User: What surface does this antibody Fv cover on its target, a helix-hairpin-helix DNA-binding motif class 1 domain-containing protein from candidate division NC10?

Target: MRAEAPTPIKVDLNQAGVEELGRLPGITPSLAERIARNRPYRKLDDLVTRKVLGKKQFARIRELVLVNRGSQ

Starting Fv: VH: QVQLQQSGAEVKKPGESLKISCEASGYTDDYFAIGWVRQMPGKGLEWMGIIFLEDSDTRYSPPFQGQVTITADRSITTAYLEWSSLKASDTAMYYCARGPGPLGLGGYDPWGQGTLVTVSS VL: DIQMTQSPDSLAVSLGERATINCESSQTLFEYFYRGDTLAWYQQKPGQPPKLLISWASRRASGVPDRFSGSGSGTSFTLTISSLQAEDVAVYYCQQSSNYTATFGQGTRLEIK

Computed backbone of the complex, before any changes:
Amino acid sequence: MRAEAPTPIKVDLNQAGVEELGRLPGITPSLAERIARNRPYRKLDDLVTRKVLGKKQFARIRELVLVNRGSQ
Amino acid sequence: QVQLQQSGAEVKKPGESLKISCEASGYTDDYFAIGWVRQMPGKGLEWMGIIFLEDSDTRYSPPFQGQVTITADRSITTAYLEWSSLKASDTAMYYCARGPGPLGLGGYDPWGQGTLVTVSS
Amino acid sequence: DIQMTQSPDSLAVSLGERATINCESSQTLFEYFYRGDTLAWYQQKPGQPPKLLISWASRRASGVPDRFSGSGSGTSFTLTISSLQAEDVAVYYCQQSSNYTATFGQGTRLEIK
Repeated sequence: MRAEAPTPIKVDLNQAGVEELGRLPGITPSLAERIARNRPYRKLDDLVTRKVLGKKQFARIRELVLVNRGSQ
Repeated sequence: QVQLQQSGAEVKKPGESLKISCEASGYTDDYFAIGWVRQMPGKGLEWMGIIFLEDSDTRYSPPFQGQVTITADRSITTAYLEWSSLKASDTAMYYCARGPGPLGLGGYDPWGQGTLVTVSS
Repeated sequence: DIQMTQSPDSLAVSLGERATINCESSQTLFEYFYRGDTLAWYQQKPGQPPKLLISWASRRASGVPDRFSGSGSGTSFTLTISSLQAEDVAVYYCQQSSNYTATFGQGTRLEIK
């Protein structure tokens, strides 16, 4: 088991602004715009299954994002 | 529970090629990374580079860029360190270690037992 | 490129006394999302691979005795051994990890006085 890491801040894929999305590792401004344009997301895997991001891109941000279960 | 097993010690001559291996067992994640560290006799630890097994994304420390090649075979959870033409100055202990998660943050744990490479005429 | 400098290069400490090793980075190691410093400490005994002691500046790895503690933030970090034991004779390394790469300090040799 790896040493325990701190709990990270998480970015809401459905509600975060483009600048906040762009803070995510490996997310360029154009990728952030693409994420925003493909809303809404029902689960994190939607980023990959709907081809918004590649597997590598998703893996880099997986621990830093969430999908709000609320209706928006 | 993850264990890293490295290939055995090597005695080589300058100009020869070499590929050493680091096999992971007990692997349970898709975002597994293996780093390589050199330790020259009597010297400290030098980070050489890292490979992410999922997609073979590879990063090198600048002194090692172009001097060695790090590759992986995901199907057998094995990373490799390769020289096309060894030099006497490549004589060192080489460790592999499991890197942190997909962000590359945190510490390296566990470590392989090391592979001693001796390059002499 | 982040430079890591340890001090001292070597030290001798009597059994049961406190040992303190410092590490300075050329840049802040604070990571925005985790709100923590990406600094690790390793112990290496002769003939053995390095062993992770501390990650995230202060988080002890599993199985590491309580006498080992890490502190500091930003660019200045400290490893403390509160009561030195004979088995603590080793070389200690700090290591930064950021931008998917890593850098080790030059190492600090710790001996029994």

Expert: It covers the N-terminal loop and nearby helices, including hydrophobic I9, L24 and L64 and basic R23, K56 and R60. Numbering is sequential along each chain. All structures and outcomes here are computed, not measured.

User: Call the best design so far the template. Do heavy D55->L, heavy P100->R and light Y34->F give the target a stronger partner?

Expert: No, a weaker one is predicted. Heavy D55 lay against target K56, and light Y34 against target P6, P8 and L64. The mutant has no reliable pose, so the cause is unclear.

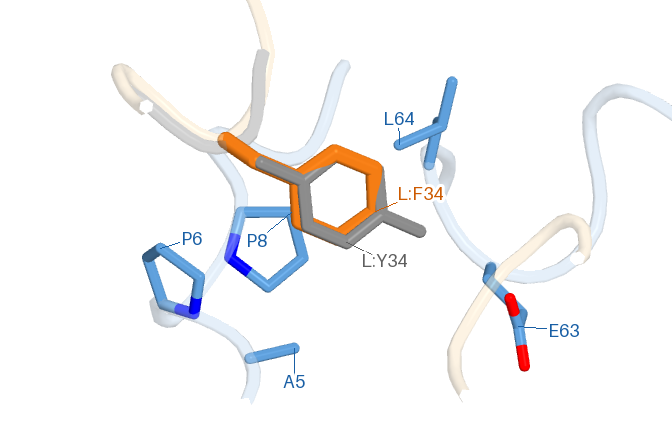
Light Y34->F near target P6, P8, E63 and L64, with the old side chain gray, the new orange and the target blue. Dashes in these pictures mark polar contacts in a single prediction; the discussion ignores those that don't recur across predictions.

User: Which binds more tightly, the template or a mutant with heavy P100->Y, light R59->L and light Y100->W?

Expert: The template, by a wide predicted margin. Light R59 rested on target P6 and light Y100 on target R60. Bulkier rings may fit poorly, but the mutant's placement is uncertain.

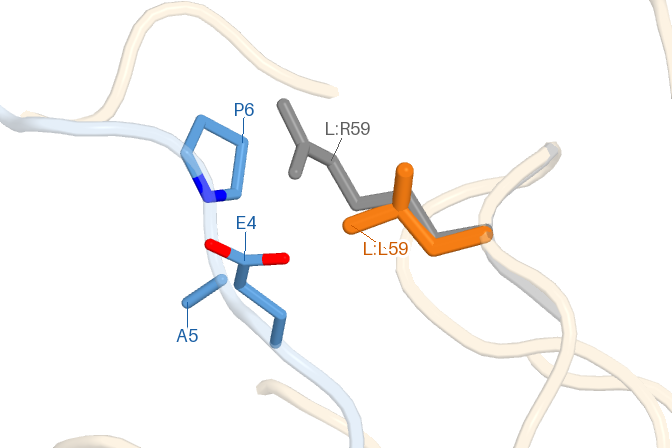
Light R59->L, overlaid on the template's pose, near target E4, A5 and P6.

User: How do heavy F52->Q, light Y32->N and light Y100->P alter recognition?

Expert: Predicted recognition worsens sharply, leaving no dependable pose. Light Y32 covered target I9 and R23. Losing both tyrosines plausibly removes flat surfaces suited to lying along arginines.

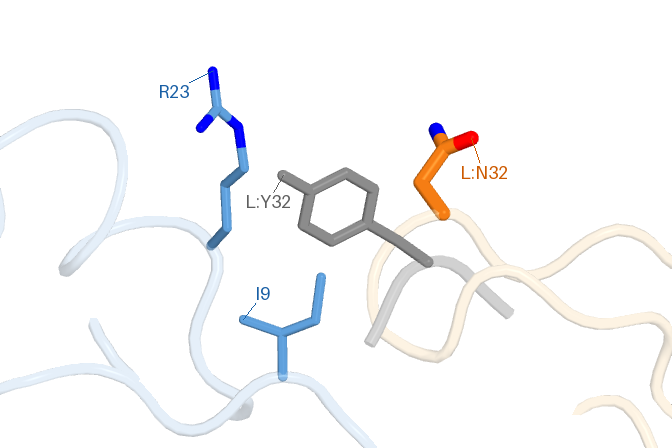
Light Y32->N near target I9 and R23.

User: Is weaker binding predicted with heavy F52->L, heavy P100->F and light F33->P?

Expert: Yes, much weaker binding is predicted, with no settled pose. Light F33 nestled against target R23, L24 and L64 and made a backbone hydrogen bond with target I9. Proline lacks both the aromatic ring and the backbone NH.

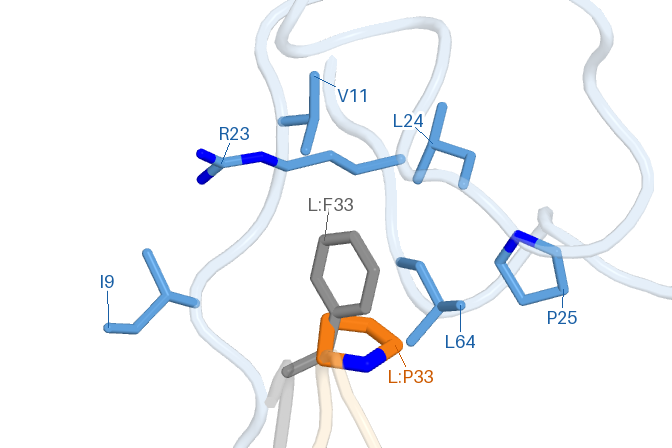
Light F33->P near target I9, R23, L24 and L64.

User: Is a mutant with heavy Y31->F, heavy D57->E and light Y32->S worth synthesizing for tighter binding?

Expert: No, it is predicted to bind worse. Heavy D57 formed a salt bridge with target R60; glutamate keeps the charge but reaches farther, while serine drops the light Y32 ring. Without a trustworthy pose, either could matter.

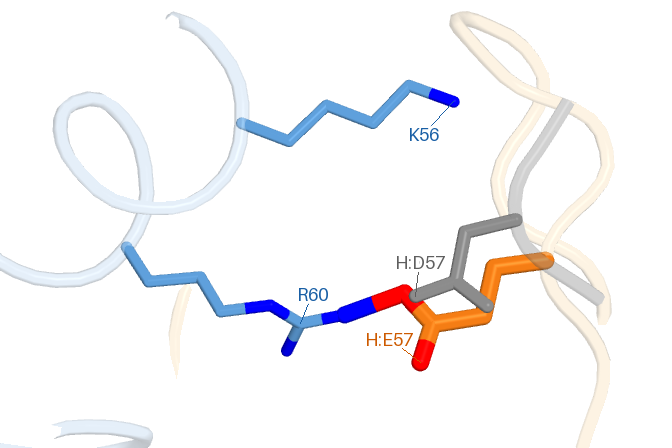
Heavy D57->E near target K56 and R60.

User: I'm planning heavy E54->W, light Y32->D and light R59->W. What happens to binding?

Expert: Predicted binding falls steeply, and the pose is unresolved. Aspartate offers little surface for target I9, and tryptophan may crowd target P6.

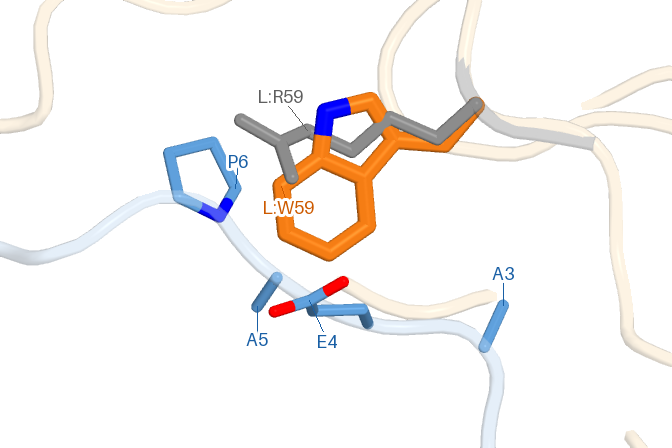
Light R59->W, overlaid on the template's pose, near target A3 through P6.

User: Do heavy F32->Q and light F33->V make a stronger partner?

Expert: No, a far weaker one in the model, with no clear pose. Heavy F32 had no lasting contact, but light F33 reached both target leucines. Valine is hydrophobic yet probably too short.

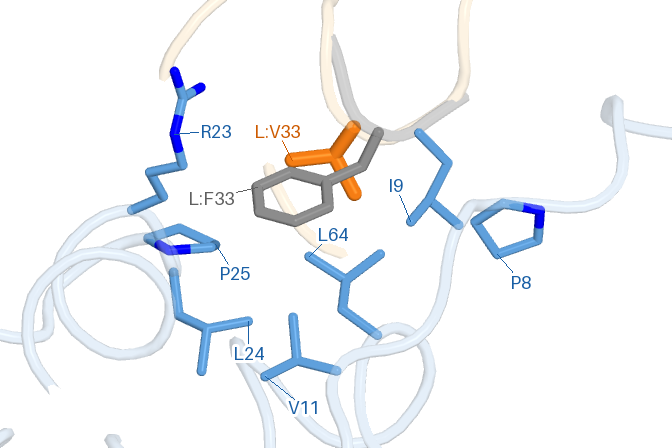
Light F33->V, overlaid on the template's pose, near target I9, L24 and L64.

User: Compare the template with heavy F52->P, heavy L103->M and light Y34->H. Which binds more tightly?

Expert: Neither; the predictions look equivalent, so the template stays. Heavy M103 trades target R60 for E63 and keeps L64. Light H34 retains target P6 and P8 but loses L64, while light Y32 gains target E20 and light F33 gains target V11. These shifts may cancel.

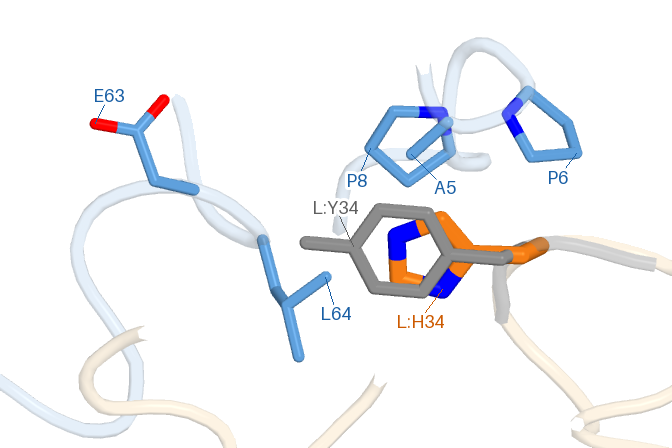
Light Y34->H near target P6, P8 and L64.

User: How do heavy Y31->R, light F33->I and light Y34->M alter recognition?

Expert: It worsens greatly in the prediction, and no pose is convincing. Two neighbouring rings that shared target L64 become aliphatic, suggesting hydrophobicity alone is not enough.

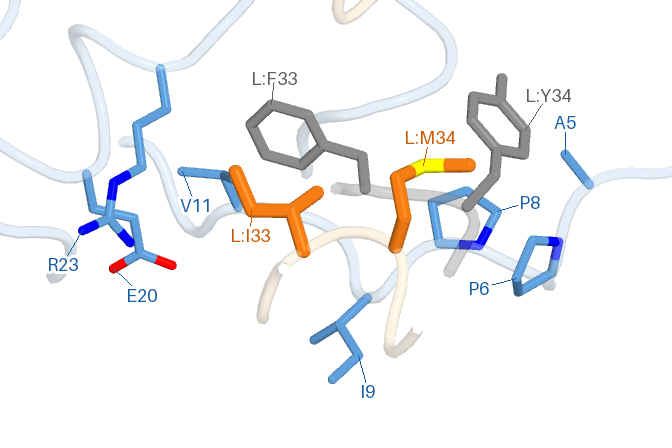
Light F33->I and Y34->M near target P6, P8, I9 and R23.

User: Is weaker binding expected with heavy D55->L, P100->R and L103->R?

Expert: No, better binding is predicted, and this becomes the template. Heavy 103 swaps packing on target R60 and L64 for a salt bridge with target E63. Heavy L55 adds target A59 to its K56 contact, and heavy R98 no longer sits near the like-charged target R2. Heavy R100 makes no steady contact. The other two replacements also appeared in the first mutant, which was predicted to be weaker; that points toward R103 without isolating it.

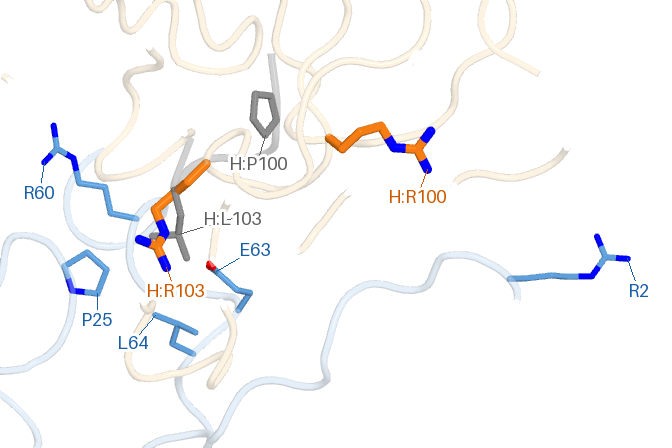
Heavy L103->R and P100->R near target R2, R60, E63 and L64.

User: Are light Y32->W and R59->T worth synthesizing?

Expert: No, weaker binding is predicted. In this template, light Y32 hydrogen-bonds to target E20, and light R59 to the target E4 backbone. Both bonds vanish: tryptophan keeps only target R23, and short threonine just grazes target E4.

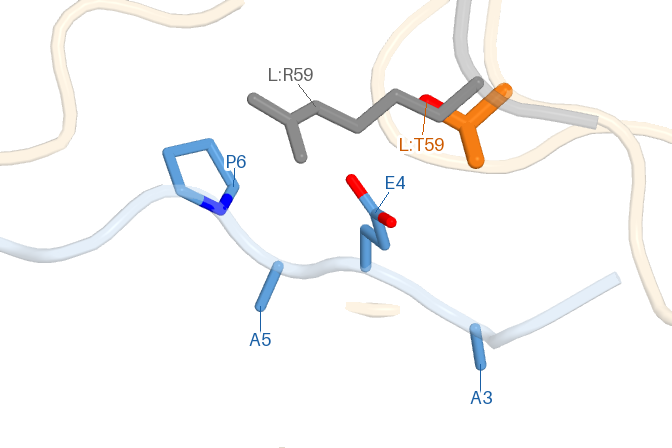
Light R59->T near target E4 and P6.

User: I'm planning heavy D57->N and R103->H. What happens?

Expert: Modelled binding drops heavily, with no reliable pose. These largely neutral replacements remove the charges that paired with target R60 and E63, a likely cause.

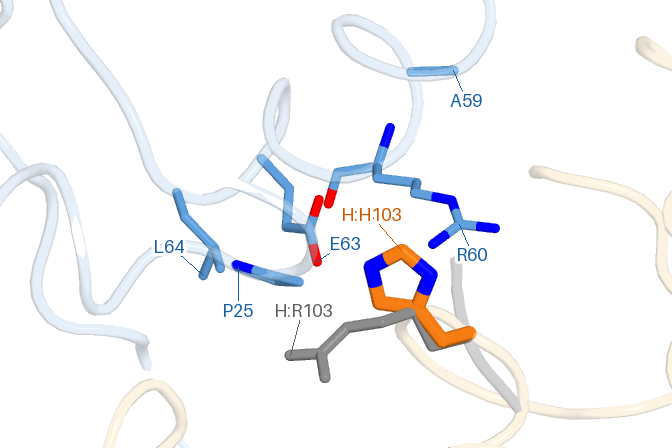
Heavy R103->H, overlaid on the template's pose, near target R60, E63 and L64.

User: Do heavy D57->E and light F33->E give a stronger partner?

Expert: No, the prediction is much weaker and the pose uncertain. Light F33 sat among target V11, L24 and L64, where burying a carboxylate would be costly.

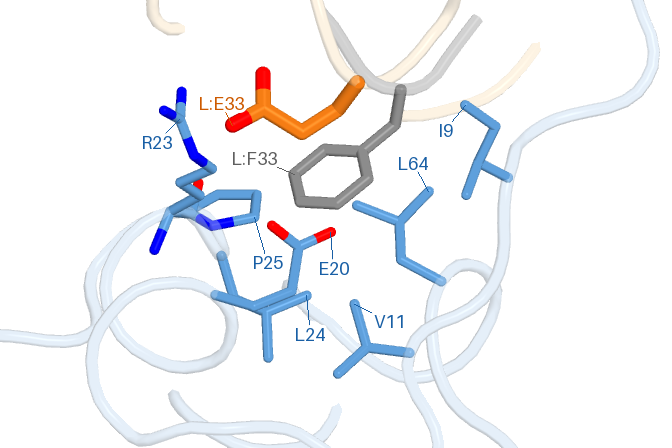
Light F33->E, overlaid on the template's pose, near target V11, L24 and L64.

User: Which binds more tightly, the template or heavy S56->Y with light R35->Y and R60->V?

Expert: The template, by prediction. Heavy Y56 reaches target K55 and light Y35 keeps target I9, but light 60 loses its backbone hydrogen bond with target A3. Branched valine may disturb that pairing.

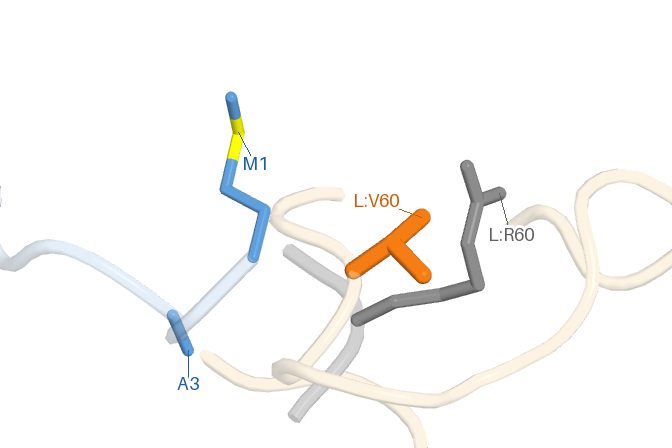
Light R60->V near target M1 and A3.

User: How do light Y32->N, R35->F and Y100->S alter recognition?

Expert: Computed recognition deteriorates badly, without a credible pose. Light R35 touched target I9. The tyrosines' small successors probably cannot cover target R23 and R60, or reach target E20.

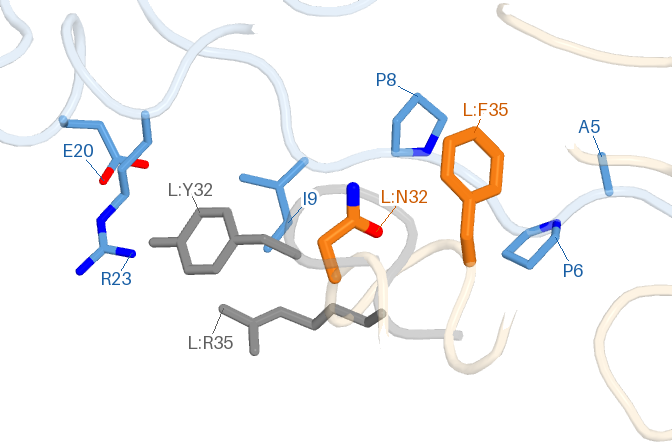
Light R35->F and Y32->N, overlaid on the template's pose, near target I9, E20 and R23.

User: Is weaker binding predicted with heavy R103->I and light S55->Y?

Expert: Yes, far weaker binding is predicted. The salt bridge to target E63 goes, as do hydrogen bonds from light Y34 to target E63 and light R59 to target E4. Light Y55 now touches target E4 and heavy R100 pairs with it, apparently without compensating.

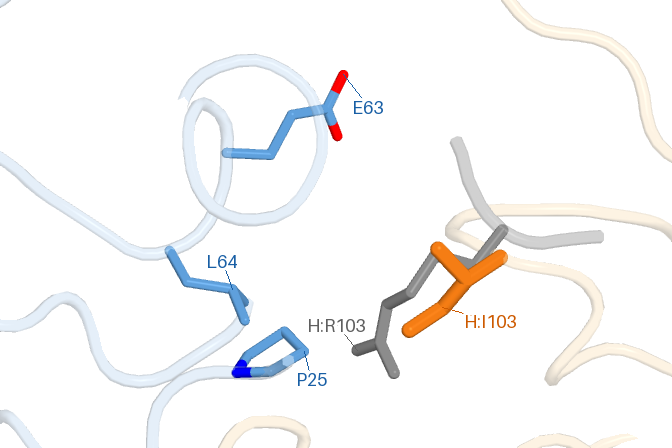
Heavy R103->I near target P25, E63 and L64.

User: Are light G36->S and S55->A worth synthesizing?

Expert: Likely yes; predicted binding improves, making this the template. Light A55, a framework residue, settles against target A3, which serine only brushed; a methyl suits that small nonpolar neighbour. Light S36 skims target P6, and light R59 gains target M1. Either replacement could be responsible.

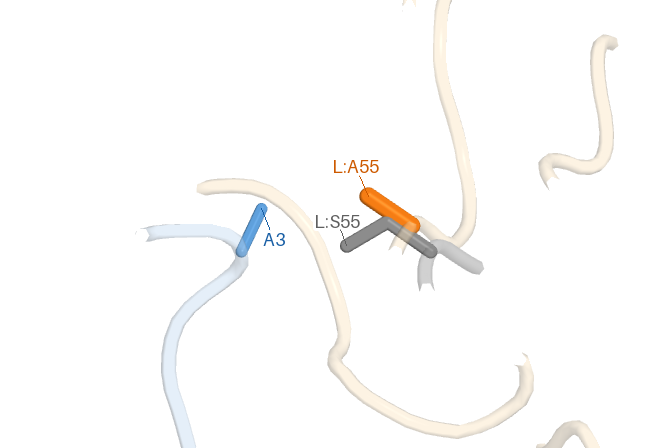
Light S55->A near target A3.

User: I'm planning heavy Y31->K, light R60->A and light Y100->L. What happens?

Expert: Predicted binding increases, and all three are carried forward. Light A60 preserves the backbone bond to target A3, and light L100 still lies against target R60, which gains a hydrogen bond from light N99. Heavy S56 and P102 gain target K56 and A5 respectively. Heavy K31 has no steady contact, and no replacement can be credited alone.

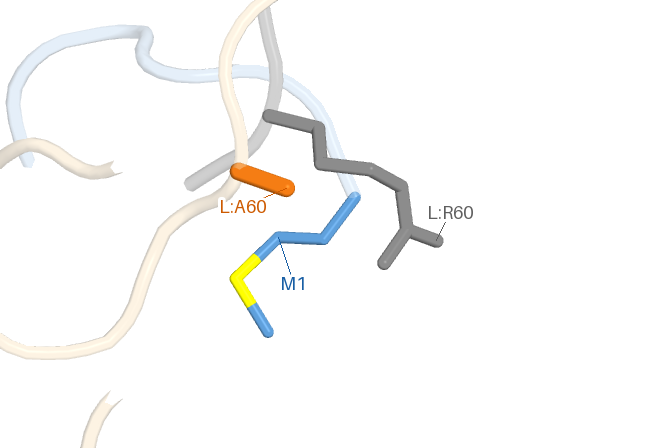
Light R60->A near target M1.

User: Which design is best overall?

Expert: That mutant, predicted to bind far better than the start, with a confidently modelled interface.

Final Fv: VH: QVQLQQSGAEVKKPGESLKISCEASGYTDDKFAIGWVRQMPGKGLEWMGIIFLELSDTRYSPPFQGQVTITADRSITTAYLEWSSLKASDTAMYYCARGRGPRGLGGYDPWGQGTLVTVSS VL: DIQMTQSPDSLAVSLGERATINCESSQTLFEYFYRSDTLAWYQQKPGQPPKLLIAWASRAASGVPDRFSGSGSGTSFTLTISSLQAEDVAVYYCQQSSNLTATFGQGTRLEIK

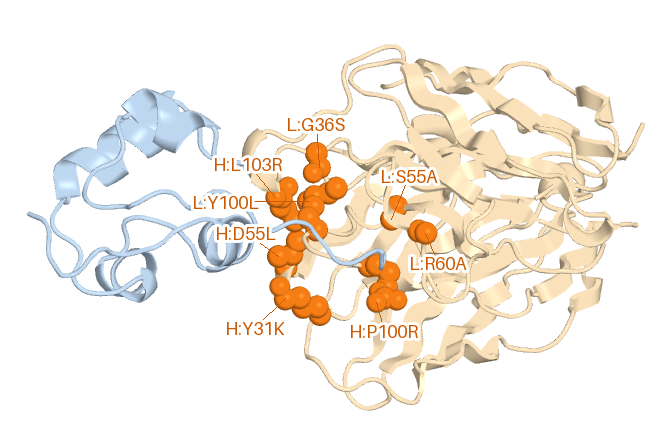
The final complex, target pale blue and binder pale orange, with changed side chains as orange spheres.

User: What does this target want from a binder?

Expert: The predictions favor aromatics at light 32 to 34: tyrosine reaching target E20 and R23, phenylalanine against target V11, L24 and L64, and tyrosine spanning target P6, P8 and E63. They favor arginine at heavy 103, opposite target E63. Along the target's N-terminal loop, they favor light W56 for packing, light R59 for hydrogen bonding, and alanines at light 55 and 60. Leucines suit heavy 55, beside target A59, and light 100, beside target R60.

They disfavor replacing light Y32, F33 or R59, removing the charge at heavy 103, and breaking the backbone pairings with target A3 and I9. Every mutant changes at least two residues, so these preferences remain inferences.